# Shaping a minibinder against the chaperone FlgN

The surface covered by the binder was a mostly helical face of FlgN, the flagellar export chaperone of Desulfobotulus sp., where hydrophobic patches lay among charged side chains. The starting binder, 76 residues long, laid its first two helices and neighbouring loops across it.

Target sequence: MTLIAELVALYAEKNTCFERLLIILEKEGEVLKTGNVAPLWSMAEEKQAVAGGIMAIRERIVRAMEQAGRSLDMPTGTFRTDLLIQRLSHAEAADLEPYVLRTAALKQQVRAAADANLGYLR

Starting binder: NKPLETVVLRLRLVIKNTPGASLEQLKDFAFKQTVAAFQVFFEVPYEKIKKVWDEVNDPGVSAEEVVRRAFKKLLQ

Backbone model:
Amino acid sequence: MTLIAELVALYAEKNTCFERLLIILEKEGEVLKTGNVAPLWSMAEEKQAVAGGIMAIRERIVRAMEQAGRSLDMPTGTFRTDLLIQRLSHAEAADLEPYVLRTAALKQQVRAAADANLGYLR
Amino acid sequence: NKPLETVVLRLRLVIKNTPGASLEQLKDFAFKQTVAAFQVFFEVPYEKIKKVWDEVNDPGVSAEEVVRRAFKKLLQ
């Protein structure tokens, strides 16, 4: 598998995790509106598992770049997509771009859902 | 500090509605919520979150206070 094919697959997996997170947050919103808090206990586990999956995928991206001889200079505790893109050819970056844009859109939706849920809690 | 507020308000809600929950159960709930907040929105590694949590999770400290101490230390 080529580096770019692996990166596309990893980004697709990461975007699936964000989609799952969005589903969890939407379910949480319904729970908060009804006042039935019992499901919040299992939802905390689900959120942690999805968040852990996202971080594991980020680590796999770093390792794939390293194994291809394109080591990333990532700040500790962060994942910066712009640093990843700087280490790719124009063709590779173009192939990855739709998935990167999807990640950004999903993060905005997650933030909006989290903001809505915070409103129900207040 | 929206991430802190989202954890604290959820914790207060389960405390109010689950009077039989042990301190250990409440701390576990609060930890999972904290992990989610930091891994998704701040991209902080799980191991760093756990290290800080374990440093501030004293036996006599409430779940909410542990959350507040963890956030303070992680956001320095």

The binder's first helix ran past target residues L118, L121, E28 and V37, and its second stretched from the target's W41 toward R58. Nothing here was measured: the structures were predicted, and every statement about binding was inferred from them.

A script chose the mutations, always in the binder. Each design was built on, and compared with, the best one so far, which we will call the reference.

## L9->I and F29->Y

We begin with the binder's L9, which rested on target L121, and F29, which lay against target L40, W41 and A44. Predicted affinity fell sharply. The complex could not be modelled with confidence, so there were no new contacts to read. Tyrosine's hydroxyl may have suited that hydrophobic patch poorly, but either mutation could have been responsible.

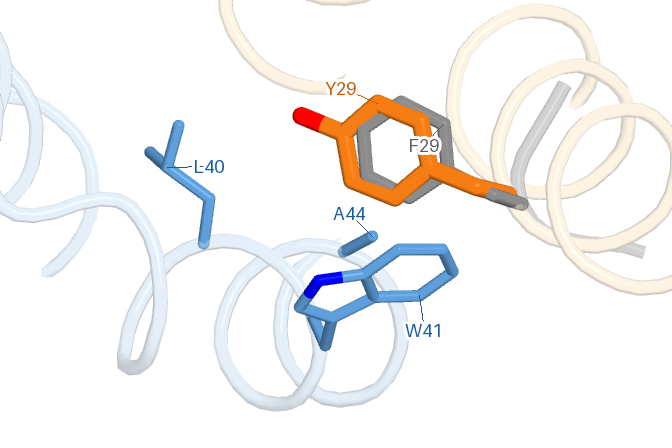
F29->Y near target L40, W41 and A44, with the old side chain gray, the new one orange and target residues blue. Only one of the repeated predictions is pictured each time, with dashes for its possible hydrogen bonds; the discussion ignores those that don't recur across predictions.

## L9->I and Y46->R

Here the same swap beside target L121 was paired with a mutation of Y46, which only grazed target Q48. This design was inferior by the score. Both new residues kept those contacts, while binder R10 shifted its packing from target L121 to E28. Isoleucine, branched near the backbone, perhaps fitted the helix less well.

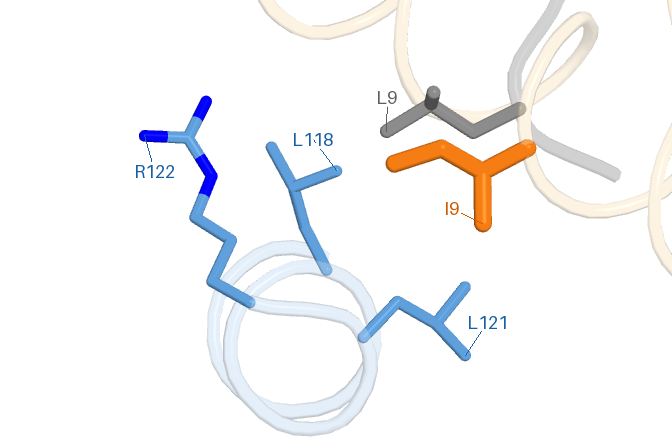
L9->I beside target L118, L121 and R122.

## T6->F and V14->T

The binder's T6 skimmed target L118 and L121, and V14 sat against target L40 and W41. The pair proved far inferior by the score, and no reliable binding arrangement emerged. A bulky ring may have crowded the interface, or a hydroxyl may have spoiled a hydrophobic contact.

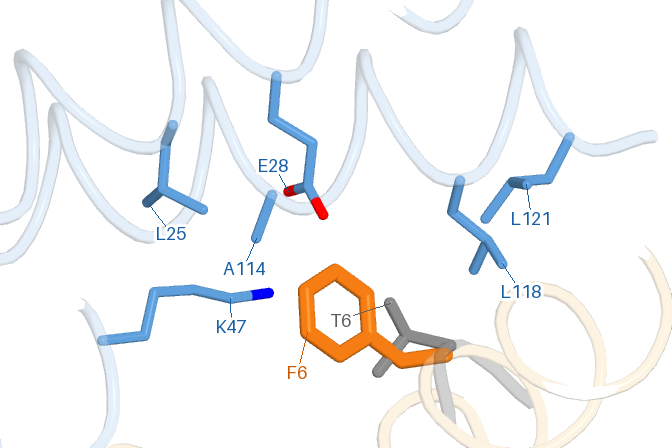
T6->F among target residues including A114, L118 and L121.

## F31->H

In the second helix, F31 made only glancing contact with target Q48. With histidine there, predicted affinity was higher, and this design became the reference. H31 had no consistent partner, and binder L26 slipped off target W41, so the contacts did not explain the gain. A more polar residue may simply have suited this peripheral position.

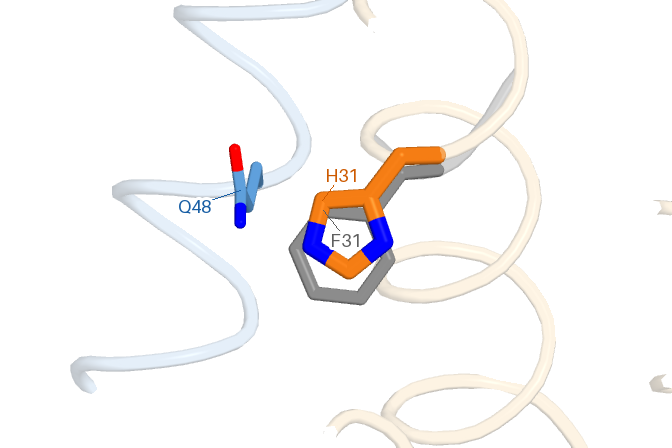
F31->H near target Q48.

## N17->M

The binder's N17 leaned on target V37. Methionine lowered the predicted affinity. It touched the same valine and gained no other partner, leaving no evident cause for the drop.

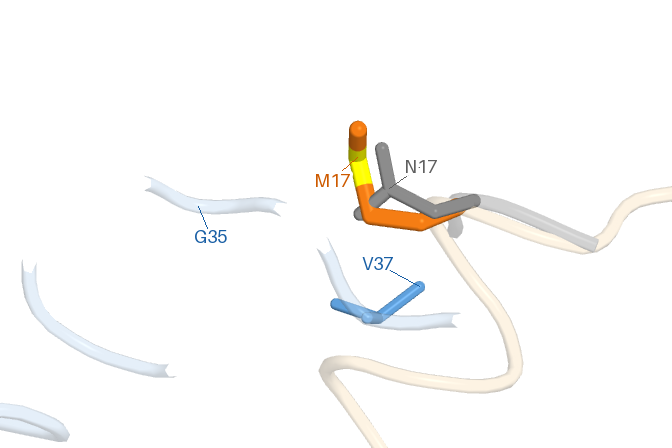
N17->M beside target G35 and V37.

## E5->D and L9->M

The binder's E5 lay on target L118 and formed a salt bridge with R122, while L9 touched target L121 and, in this reference, R122. By the score, the result was far inferior. D5 kept both interactions, and M9 retained only L121. That small difference hardly accounted for so large a fall.

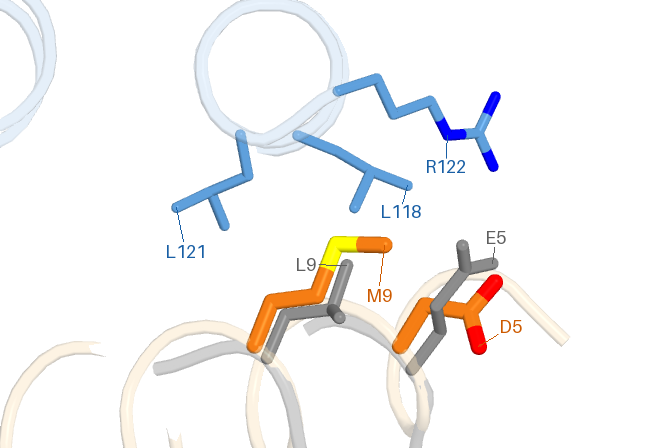
L9->M and E5->D facing target L118, L121 and R122.

## R10->Y and V44->I

The binder's R10 touched target L121 and E28, forming a salt bridge with the latter, but also sat near the target's positively charged K47. V44, in a loop, brushed target M55 and G77. Predicted affinity rose substantially, and both mutations entered the reference.

Y10 hydrogen-bonded to target E28 and packed against E28, L32, L40 and L121, while I44 stayed marginal. Removing a repulsion while keeping a partner for E28 plausibly helped, although neither mutation was tested alone.

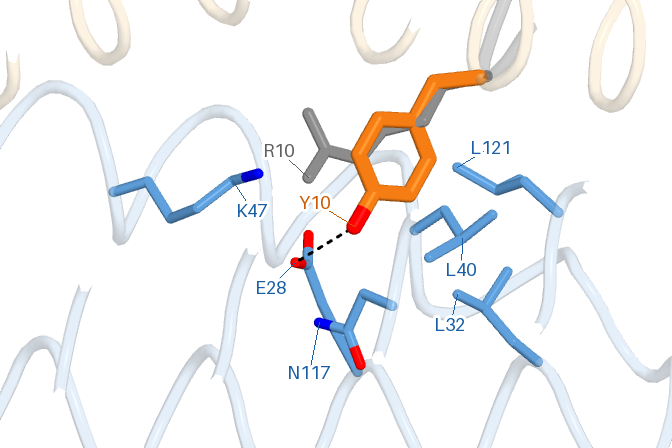
R10->Y among target E28, L32, L40, K47 and L121.

## F29->L and E43->P

The binder's F29 spanned target L40, W41 and A44, and its E43 formed salt bridges with target R58 and K107. The design came out inferior by the score. L29 reached only W41, and binder V14 and T18 lost contact with L40 and W41, respectively. P43 touched target R58 and T78 but could form no salt bridge. Either site could have contributed to the cost.

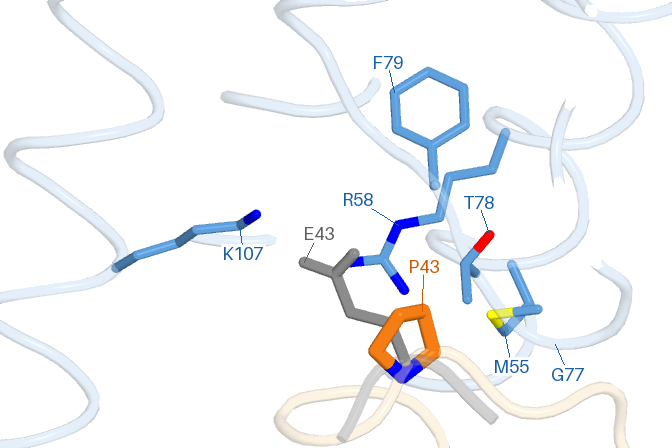
E43->P near target R58, T78 and K107.

## E5->L and L9->A

Back in the first helix, E5 engaged target L118 and R122, and L9 covered target L121. Predicted affinity was lower after these mutations. L5 kept L118 but gave up the salt bridge, and A9 still met L121 with a much smaller side chain. Binder Q39 also lost a hydrogen bond to the backbone of target G52. Lost charge pairing and thinner packing were both plausible causes.

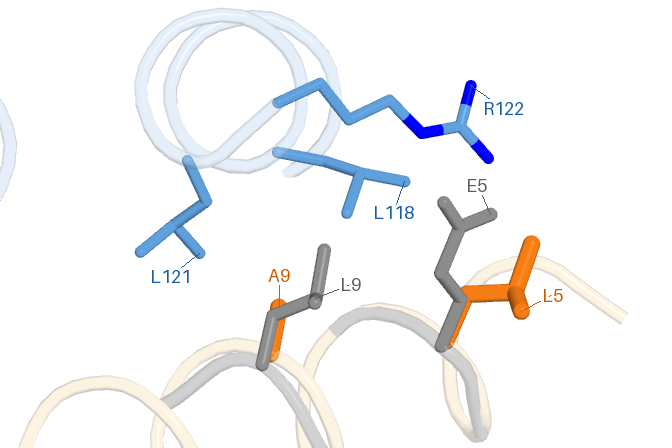
L9->A and E5->L beside target L118, L121 and R122.

## T18->I

From the loop after the first helix, T18 touched target W41. Isoleucine gave a design inferior by the score. It added target V37, but binder V14 lost L40 and binder A21 lost W41. The larger residue may have gained its contact by displacing its neighbours.

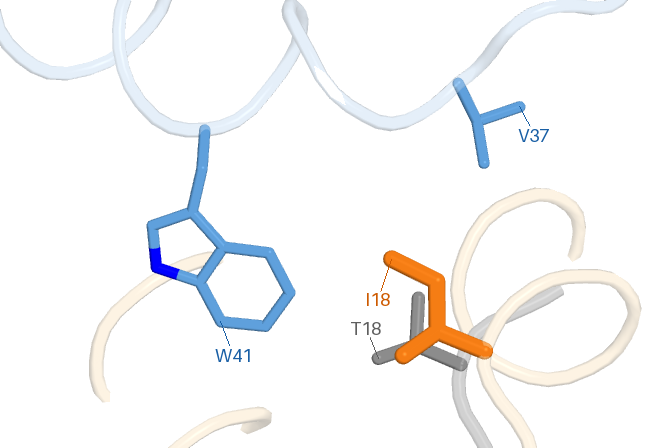
T18->I beside target V37 and W41.

## F29->M

This time F29, on target L40, W41 and A44, was mutated alone. Predicted affinity dropped. M29 held only W41, and binder V14 again came away from L40. The flexible chain apparently covered the patch less fully than the ring had.

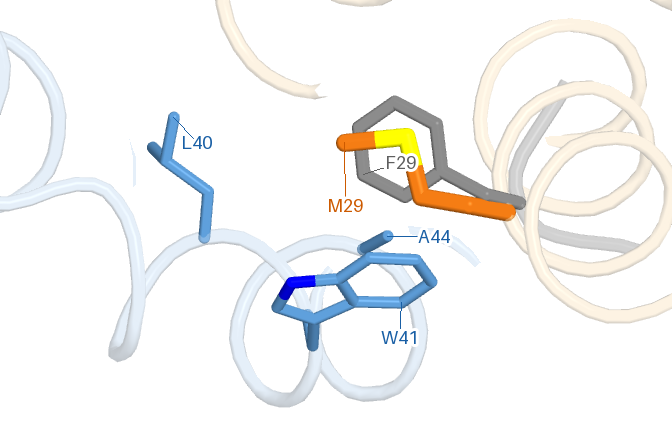
F29->M facing target L40, W41 and A44.

## E5->Q and L9->F

Once more the mutations fell on E5, partner of target L118 and R122, and L9, partner of target L121. The score placed this design below the reference. F9 spread across L118, L121 and R122, while Q5 left L118 and traded its salt bridge for a hydrogen bond. Binder Q39 lost its bond to target G52. Broader packing seemingly could not offset these losses.

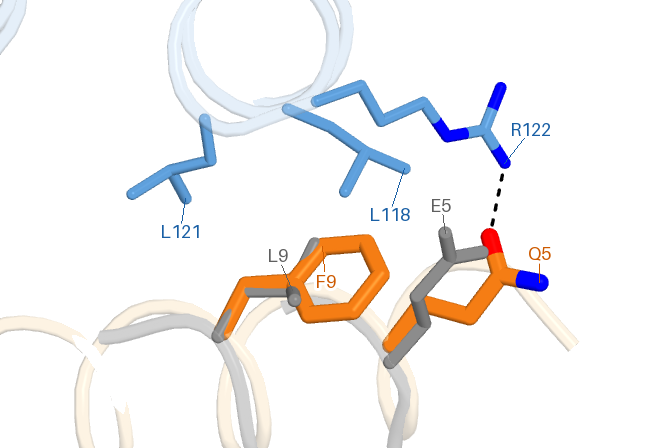
L9->F and E5->Q against target L118, L121 and R122.

## E43->D

The binder's E43 packed against target R58 and paired its charge with R58 and K107. Shortening it left predicted affinity essentially unchanged, and the reference stayed. D43 lost the packing but kept both salt bridges, as second-helix contacts rearranged. Charge seemed to matter more than length here.

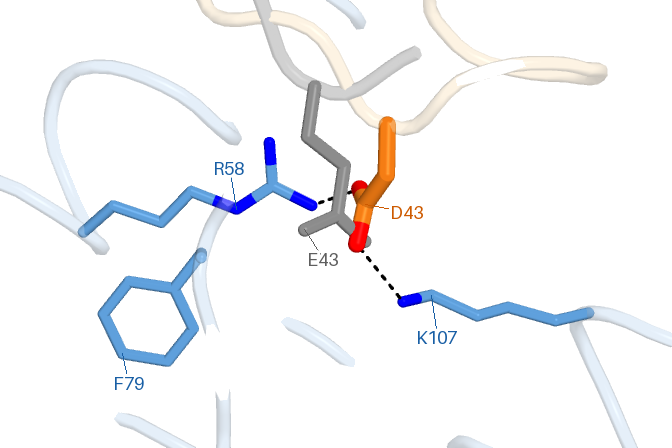
E43->D near target R58, F79 and K107.

## Q25->M and E43->D

That shortening beside target R58 and K107 was then combined with a mutation of Q25, which touched target W41. The design tied with the reference by the score and was not kept. M25 stayed on W41 and D43 preserved both bridges, so extra hydrophobicity at this edge brought no apparent benefit.

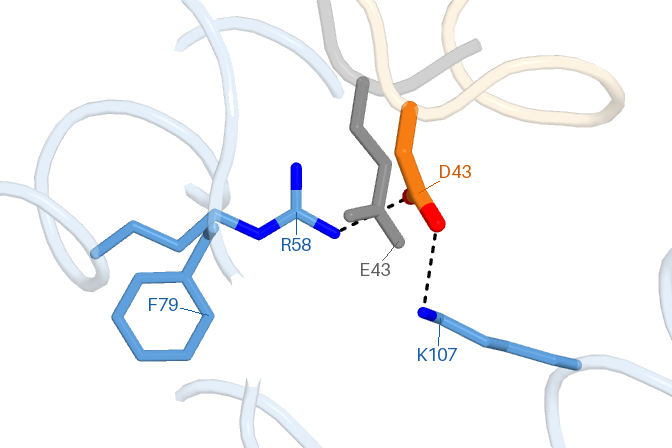
E43->D with target R58, F79 and K107.

## F41->R and Y46->H

The binder's F41 nestled against target V110, R111 and A114, while Y46 hardly reached target Q48. Predicted affinity was about level, and neither mutation was retained. R41 exchanged that packing for a salt bridge with target D115, H46 settled onto Q48, and binder V40 picked up V110. Gains and losses may have cancelled.

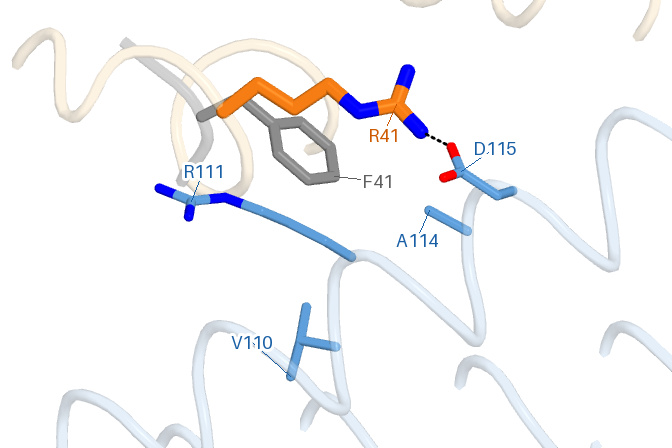
F41->R near target V110, R111, A114 and D115.

## P3->D and Y10->Q

The binder's P3 had no lasting target contact, whereas Y10 hydrogen-bonded to target E28 and also touched L32, L40 and L121. This design was superior by the score and took over as the reference.

D3 formed a salt bridge with target R111. Q10 gave up L32 and L40 but kept L121 and the bond to E28, and binder T18 gained a hydrogen bond to target W41. The new charge pair may have helped, though its share was not isolated. The ring at position 10 was evidently dispensable in this combination.

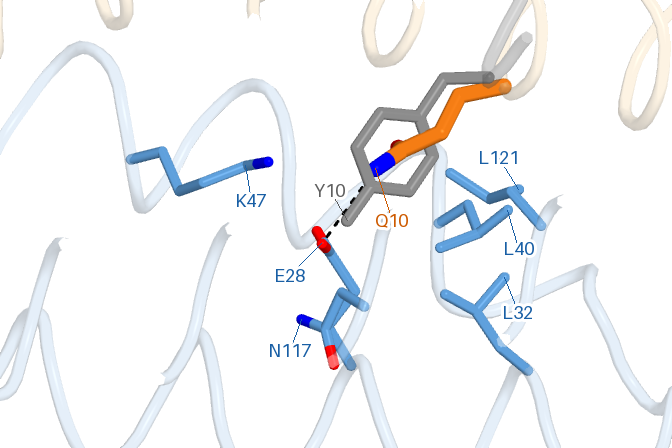
Y10->Q among target E28, L32, L40, K47 and L121.

## L13->D and F29->L

The binder's L13 rested on target V37, and F29 on target L40, W41 and A44. The score barely distinguished this design from the reference, which remained. D13 only skirted V37 and L121, but binder V14 moved onto V37 and Q10 onto L40. L29 now reached both L40 and W41, perhaps explaining why leucine was tolerated in this setting.

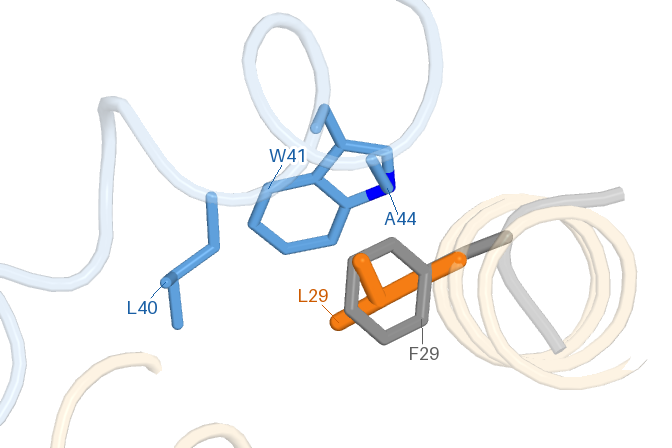
F29->L beside target L40, W41 and A44.

## N17->G

Glycine removed the side chain with which N17 had touched target V37. Predicted affinity held roughly steady, and the reference was unchanged. G17 scarcely met V37, and binder L13 shifted from V37 to target L121. The asparagine's contact probably contributed little.

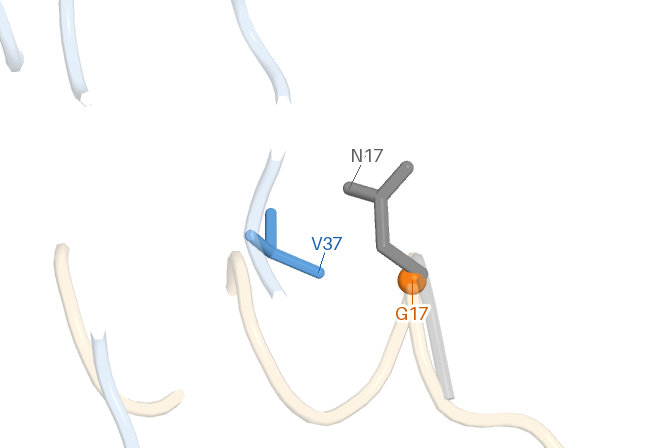
N17->G near target V37.

## What the target wanted from a binder

The best design came from the P3->D and Y10->Q step. Relative to the start it carried P3->D, R10->Q, F31->H and V44->I, and it was far superior by the score, with a confidently modelled interface.

Final binder: NKDLETVVLQLRLVIKNTPGASLEQLKDFAHKQTVAAFQVFFEIPYEKIKKVWDEVNDPGVSAEEVVRRAFKKLLQ

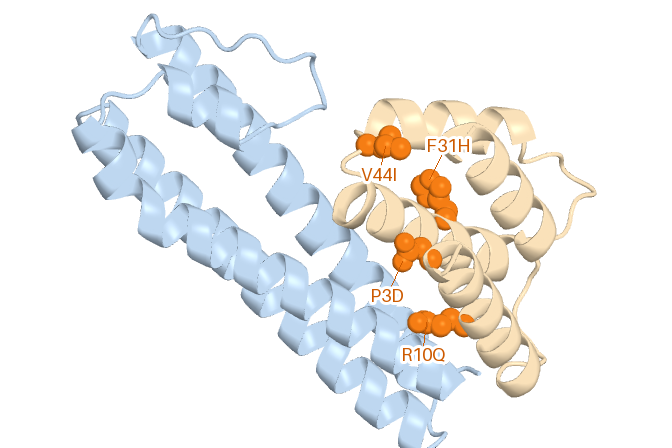
The final complex, with the target pale blue, the binder pale orange and side chains differing from the start as orange spheres.

The predictions favored hydrophobic cover for target L40 and W41, supplied by binder V14 and F29, with a small T18 alongside. They also favored leucine at binder position 9 against target L121. Every design replacing it was inferior by the score, although each carried a second mutation.

Around those patches, the preferred designs placed acids opposite the target's basic residues: binder D3 at R111, E5 at R122, and either glutamate or aspartate at position 43 between R58 and K107. At binder position 10, they used a neutral hydrogen-bond partner for target E28, avoiding a positive charge near K47. Histidine was preferred to phenylalanine at peripheral position 31.

The predictions argued against methionine at binder positions 17 and 29 and isoleucine at 18, and cast doubt on tyrosine at 29, proline at 43, and the pairing of T6->F with V14->T. Extra hydrophobic bulk did not reliably raise predicted affinity. Matching charges while preserving the existing packing appeared the better course.